Researcher: The target is a VapC family toxin from an Acidicapsa type II toxin-antitoxin system: MKLLLDTNALLWMMNGSPQLSQRANAAIRSLSNEGFVSIGSIWEAAIKHRSGNLPQAATLLSDPRAVLANLNLTPLPLHLEHAKLAGLMTNSHKDPLNRMIAAQAILEGLTLVSADAIFDSMLVTRLW

The starting binder is a nanobody: EVQLVESGGGLVQAGGSLGLSCSASGLVSSILVTGWYRQAPGKQREFVARIAIGGTTNYADTVKGRFTISRDNAKNTVYLQMNSLKPEDTAVYYCSSYVSNDNTYWGQGTLVTVSS

Here is the predicted structure of the unmutated complex.
């Protein structure tokens, strides 16, 4: 499987948090799976860290490429079609990152690792 | 606001082929993604294939190389061509569309039975 972690799943994996489900943890650690992280998650983490709302992101933000490499995770760049599809979604939940992550999962054929069930209504394959 | 109707299901021998159609009506210009899902008795519904408005397609690993999803925009119809069918492909196949106002619509399903 090709996996896309949302921001919370990444942070929970980094910190060894029990909030990462057993199923998600097993999938991310499987040698048969490839794990990806959207560059949009780095942007979100930086915003929240700067405002004081995410101090645990400090390690990630010091060297995102090295942190992701150590976790065997590949940064997923944003492409034109990701932005276009995400922008065409008018979601009653006003979280543009959820729309971006959903669009990337759809267009790149990724299974989204997320605790957030809102993705189920977006025809995204979700694992938790 | 969007109605989806599947057709093309039936009984087929292992190794055979079958084509499914999903006809959309209503506010079809709002459709962003259309996908095929399947559910075998006693199992959870699983993803099969999807096609996005830009034409990008994705497939479940279990069907990759055997199934092809395509779209005819003039007919507002999405197709699933299923080749090299196996008994484990037996399921009710559902068409589903995600639309721009964050709604998801489902068809009624069409039964595919693959006998060996």
């Amino acid at each position: 499987m090709k996996l896309l972690l949302d921001t919370n799943a990444l942070l929970w994996m980094m910190n060894g948090s029990p909030q990462l489900s057993q199923r998600a943890n097993a999938a991310i650690r499987s040698l048969s799976n490839e794990g990806f992280v959207s560059i949009g998650s780095i942007w979100e983490a930086a915003i929240k860290h700067r405002s004081g709302n995410l101090p645990q992101a400090a390690t990630l933000l010091s060297d995102p490429r090295a942190v992701l490499a150590n976790l065997n995770l590949t940064p997923l760049p944003l492409h034109l079609e990701h932005a276009k599809l995400a922008g065409l979604m008018t979601n009653s939940h006003k979280d543009p990152l959820n729309r971006m992550i959903a669009a990337q999962a759809i267009l790149e054929g990724l299974t989204l690792v997320s605790a957030d069930a809102i993705f189920d209504s977006m025809l995204v394959t979700r694992l938790w | 606001e969007v109605q989806l109707v599947e057709s093309g299901g039936g009984l087929v021998q292992a190794g055979g082929s079958l084509g499914l159609s999903c006809s959309a009506s209503g506010l079809v210009s709002s459709i962003l993604v259309t996908g095929w899902y399947r559910q075998a008795p006693g199992k959870q519904r699983e993803f099969v294939a999807r096609i996005a408005i830009g034409g990008t397609t994705n497939y479940a690993d279990t069907v990759k190389g055997r199934f092809t999803i395509s779209r005819d925009n003039a007919k507002n119809t999405v197709y699933l061509q299923m080749n090299s069918l196996k008994p484990e492909d037996t399921a009710v196949y559902y068409c589903s569309s995600y639309v721009s106002n964050d709604n998801t619509y489902w068809g009624q399903g069409t039964l595919v039975t693959v006998s060996s």

Where does it sit?

Modeller: On a patch formed by the target's helical L85, L88, I106, L107, S121 and M122, with loop residues including M89, T90, N91, G109, L123 and T125. Numbering is sequential along each chain, with no antibody scheme. Every structure, and every verdict on whether binding rises, falls or holds, is computed rather than measured. Each candidate is compared with the reference, the best design so far.

Researcher: In the binder's CDR3, S100 hydrogen-bonds to target T90 through its backbone. How does S100T alter the interaction?

Modeller: It leaves the predicted interaction about the same, so serine stays. Threonine keeps those bonds, probably because they depend on the main chain.

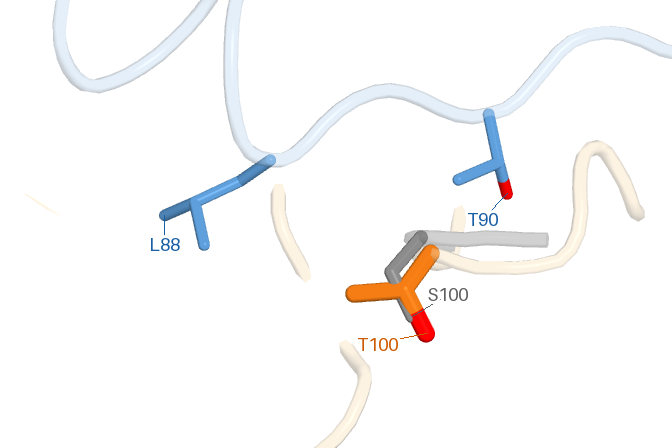
S100T beside target L88 and T90, with the old side chain gray, the new one orange and target residues blue. In every panel, a dashed line is a polar contact in that particular model; the text goes by what most predictions agree on, which may be fewer bonds.

Researcher: V33 in CDR1 rests against target I106 and L123. What's the effect of V33L?

Modeller: Negative, and strongly so in the prediction. No reliable bound arrangement emerges. The longer side chain may be hard to accommodate in this particular design.

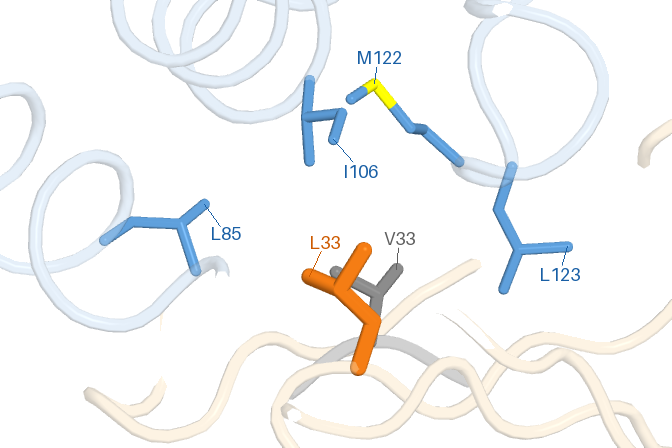
V33L with target L85, I106, M122 and L123.

Researcher: Binder R50 hydrogen-bonds to target T125, Y98 lies against target M89, S121, M122 and L123, and D102 meets target N91. Would R50V, Y98S and D102S together compromise the hold?

Modeller: Yes, the predicted hold is far weaker, with no dependable placement. Shrinking these side chains plausibly removes both packing and polar contacts, but no single substitution can be blamed.

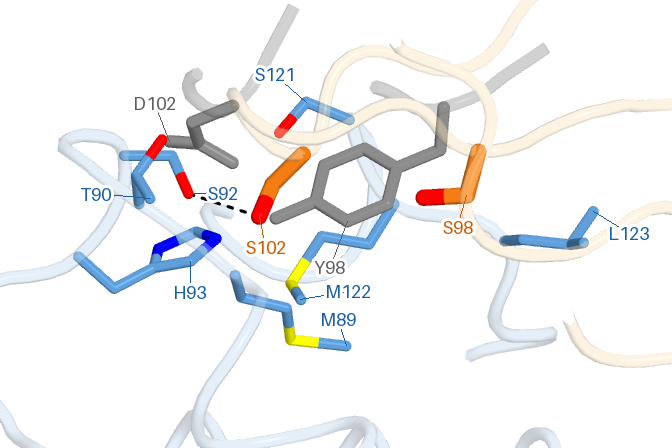
D102S and Y98S near target M89, T90, M122 and L123.

Researcher: T56 in CDR2 touches target L107. How's binding affected by T56D?

Modeller: Very negatively, by prediction, and the binder's position becomes uncertain. A carboxylate probably suits the greasy leucine poorly, and nearby target E81 may repel it.

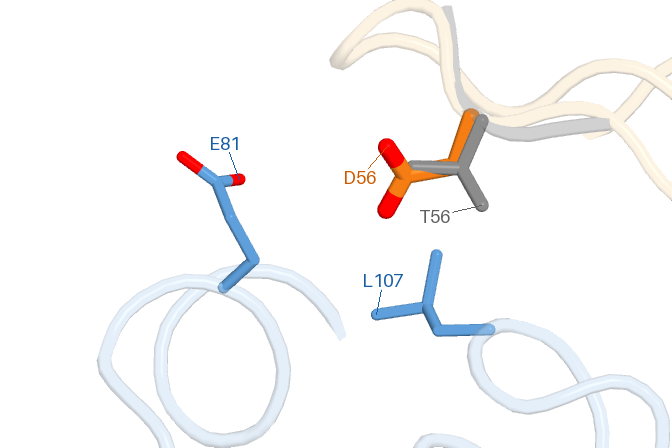
T56D with target E81 and L107.

Researcher: Binder L32 contacts target L85, L88 and M89, V33 meets target I106 and L123, and N101 grazes target T90. How do L32K, V33F and N101I together alter the interaction?

Modeller: The modelled interaction is greatly diminished, without a trustworthy complex. Charge at 32 or bulk at 33 could disturb hydrophobic packing, though the substitutions can't be separated.

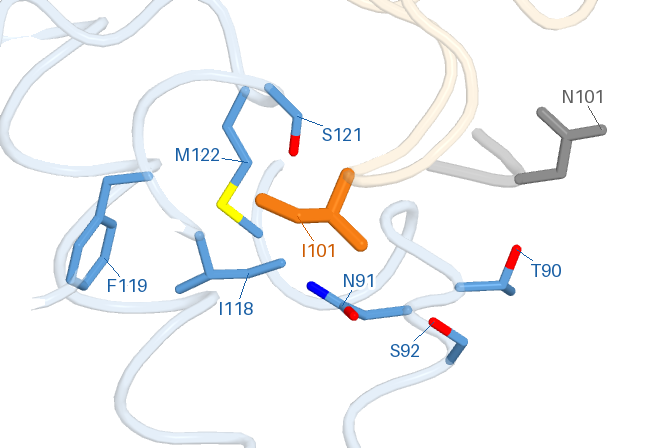
N101I, overlaid on the reference pose, near target T90, N91 and S92.

Researcher: N58 in CDR2 sits against target G109. What's the effect of N58R?

Modeller: Sharply negative for predicted binding. The candidate has no clear docking position; perhaps a long, charged side chain fits badly so close to the target's backbone.

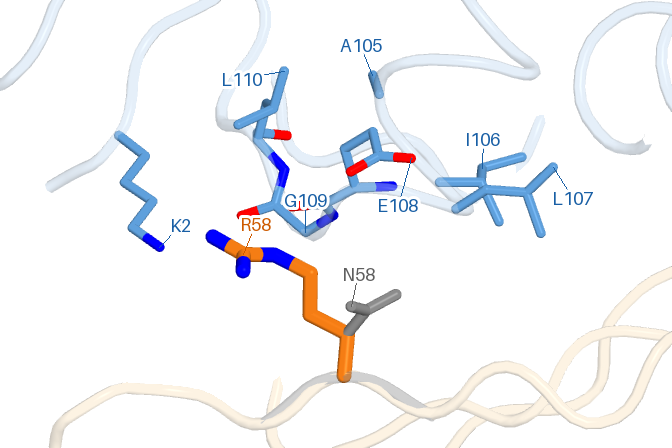
N58R, overlaid on the reference pose, near target L107, E108 and G109.

Researcher: Would Y98E, replacing the binder's ring against target M89, S121, M122 and L123, compromise the hold?

Modeller: Yes, a severe loss is expected, and the placement is unresolved. Glutamate likely gives up broad packing while putting charge against nonpolar side chains.

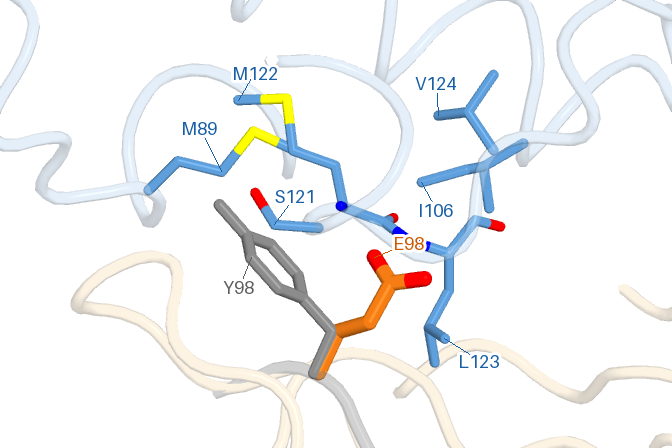
Y98E, overlaid on the reference pose, among target M89, S121, M122 and L123.

Researcher: T104 in CDR3 hydrogen-bonds to the backbone of target S121 and touches L123. How's binding affected by T104I?

Modeller: Negatively, in the prediction, with no convincing bound structure. Isoleucine lacks the hydroxyl, so losing that hydrogen bond is a plausible cause.

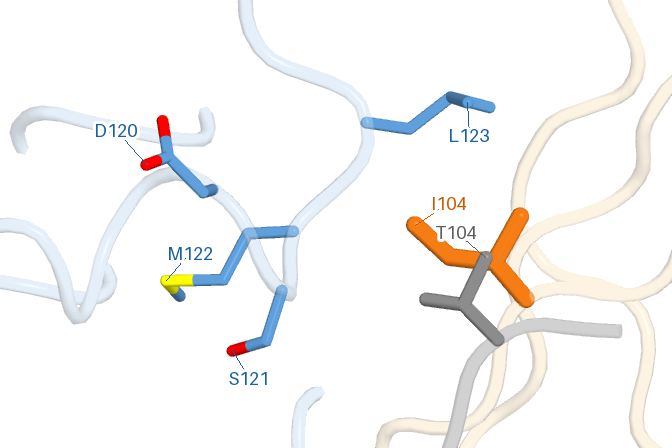
T104I with target D120, S121, M122 and L123.

Researcher: N101 in CDR3 only brushes target T90. How does N101D alter the interaction?

Modeller: The predicted interaction is enhanced, and this candidate replaces the starting design as the reference. Aspartate still just brushes T90, while binder L32 loses target L85 and binder S100 loses its backbone-to-backbone bond with T90. These contacts don't explain the gain.

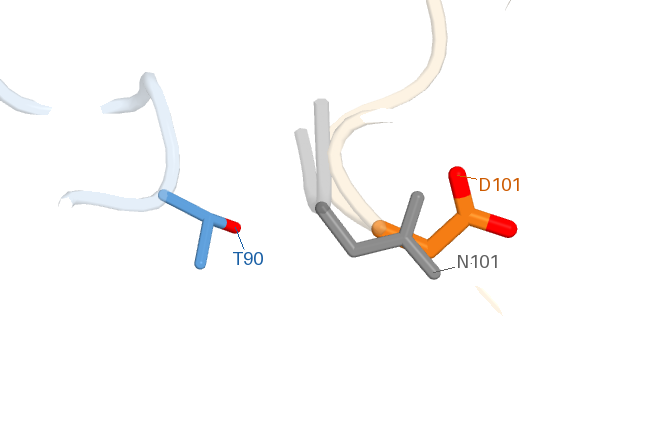
N101D beside target T90.

Researcher: A52 in CDR2 scarcely reaches target I106 and L107. What's the effect of A52V?

Modeller: Positive, as computed, so it joins N101D in the reference. Valine nestles against target L85 and L107, probably filling hydrophobic space that alanine leaves open. Elsewhere, binder D102 gains a hydrogen bond to target S92, and binder R50 loses contact with target I106.

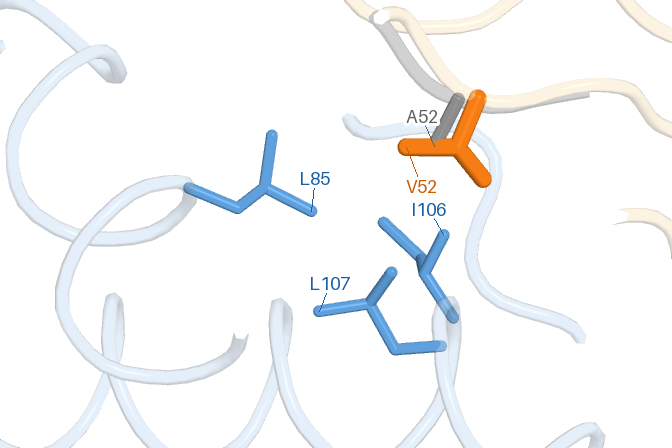
A52V with target L85, I106 and L107.

Researcher: Binder V33 still touches target I106 and L123. Would V33L compromise this reference's hold?

Modeller: Unlikely; the predicted hold stays about the same, and valine is retained. Leucine keeps those contacts, though binder D102 stops packing against target S92. Given its earlier failure, N101D, A52V or both seem to make leucine tolerable: a substitution's effect can depend on its background.

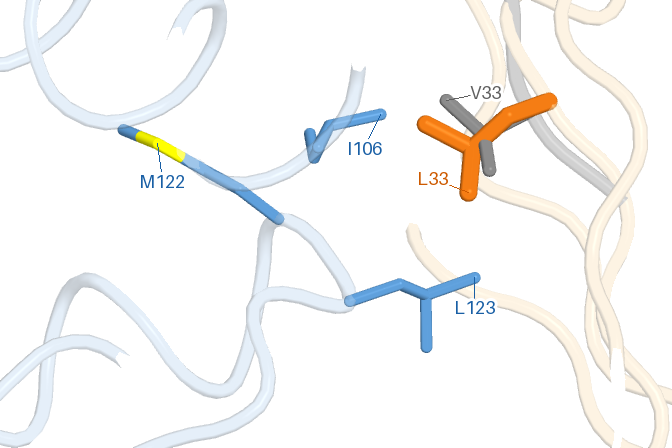
V33L with target I106, M122 and L123.

Researcher: Binder Y98 now covers target M89, M122 and L123. How's binding affected by Y98S alone?

Modeller: Negatively, by a wide predicted margin, and no credible pose remains. Serine has a hydroxyl too, but is presumably too short to cover this hydrophobic surface.

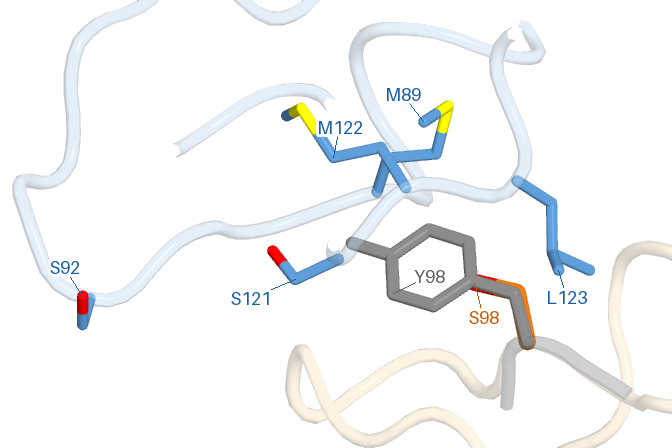
Y98S near target M89, M122 and L123.

Researcher: And how does Y98M, at that same surface, alter the interaction?

Modeller: The computed interaction is greatly diminished. Methionine reaches target M122 and L123 but misses M89. Binder L32 regains target L85, but binder R50 and D102 lose hydrogen bonds to target T125 and S92, and binder S96 leaves target L123. Hydrophobicity alone seems insufficient without tyrosine's broad, rigid ring.

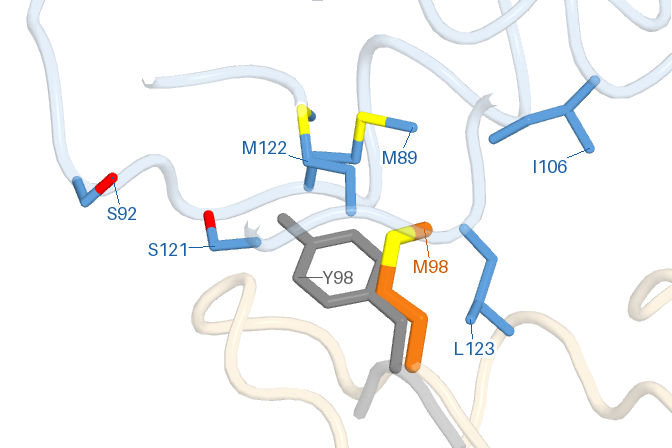
Y98M near target M89, I106, M122 and L123.

Researcher: Back to binder N58, against target G109. What's the effect of N58P?

Modeller: Negative for modelled binding. Proline contacts target L107 instead. Binder L32 and R50 pick up target L85 and I106, and binder Y37 hydrogen-bonds to target L123's backbone. Losing the fit at G109, or constraining the binder's backbone, may outweigh those additions.

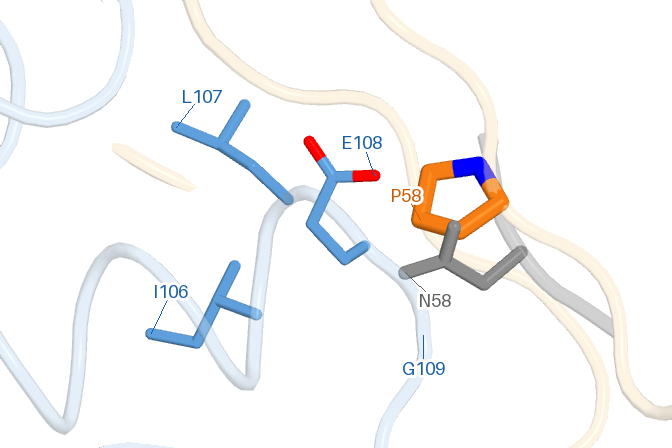
N58P with target I106, L107, E108 and G109.

Researcher: Binder V28 and V99 have no consistent target contact, while S100's backbone bonds to target T90. Would V28T, V99A and S100Q together compromise the hold?

Modeller: Unlikely; the hold is predicted to tighten, and all three enter the reference. T28 and A99 still lack steady contacts. Q100 keeps the T90 bond and adds one to target L88's backbone, while binder D102 trades target S92 for N91. Glutamine's reach may help, but its contribution isn't isolated.

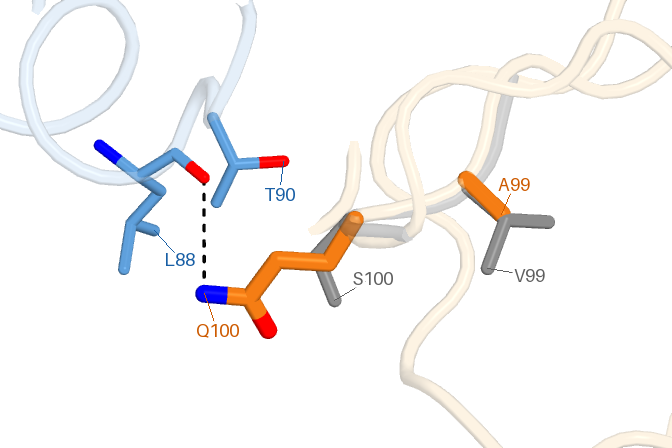
S100Q and V99A with target L88 and T90.

Researcher: Binder G35 skims target L123, Y98 covers target M89, M122 and L123, and D101 grazes target T90. How's binding affected by G35T, Y98W and D101P together?

Modeller: Very negatively, as modelled, with no settled placement, so the reference stands. Crowding around target L123 or a stiffened CDR3 could be responsible; the causes can't be untangled.

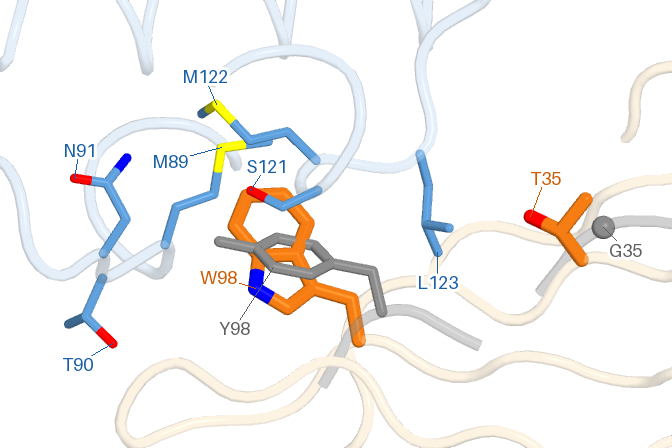
Y98W and G35T near target M89, M122 and L123.

Researcher: Which design is best overall?

Modeller: The one carrying V28T, A52V, V99A, S100Q and N101D. It is predicted to bind far better than the start, with moderate confidence in its interface. Its sequence is: EVQLVESGGGLVQAGGSLGLSCSASGLTSSILVTGWYRQAPGKQREFVARIVIGGTTNYADTVKGRFTISRDNAKNTVYLQMNSLKPEDTAVYYCSSYAQDDNTYWGQGTLVTVSS

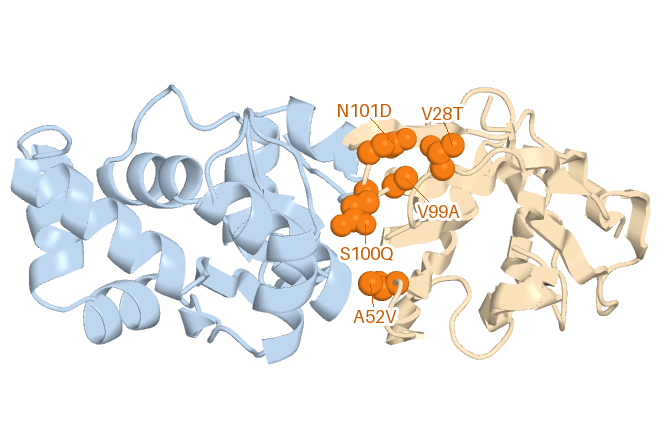
The final complex, with the target pale blue, the binder pale orange and side chains that differ from the start as orange spheres.

Researcher: What does this target want from a binder?

Modeller: The predictions favor a closely fitted hydrophobic center. That means tyrosine at binder 98 over target M89, M122 and L123, valine at 52 against target L85 and L107, and valine at 33 against target I106 and L123, with leucine there tolerated in only one background tested. Binder L32 covers target L88 and M89, while binder Y37 and S96 also meet L123.

Around that center they favor small, uncharged polar side chains at binder T56, N58 and T104, the last bonding to target S121's backbone. The best design also has long hydrogen-bonding side chains at R50 and Q100, neither tested alone, and aspartate at 101, whose benefit is unexplained. The predictions argue against removing the ring at 98, placing an acid at 56, putting arginine or proline at 58, and giving up the hydroxyl at 104.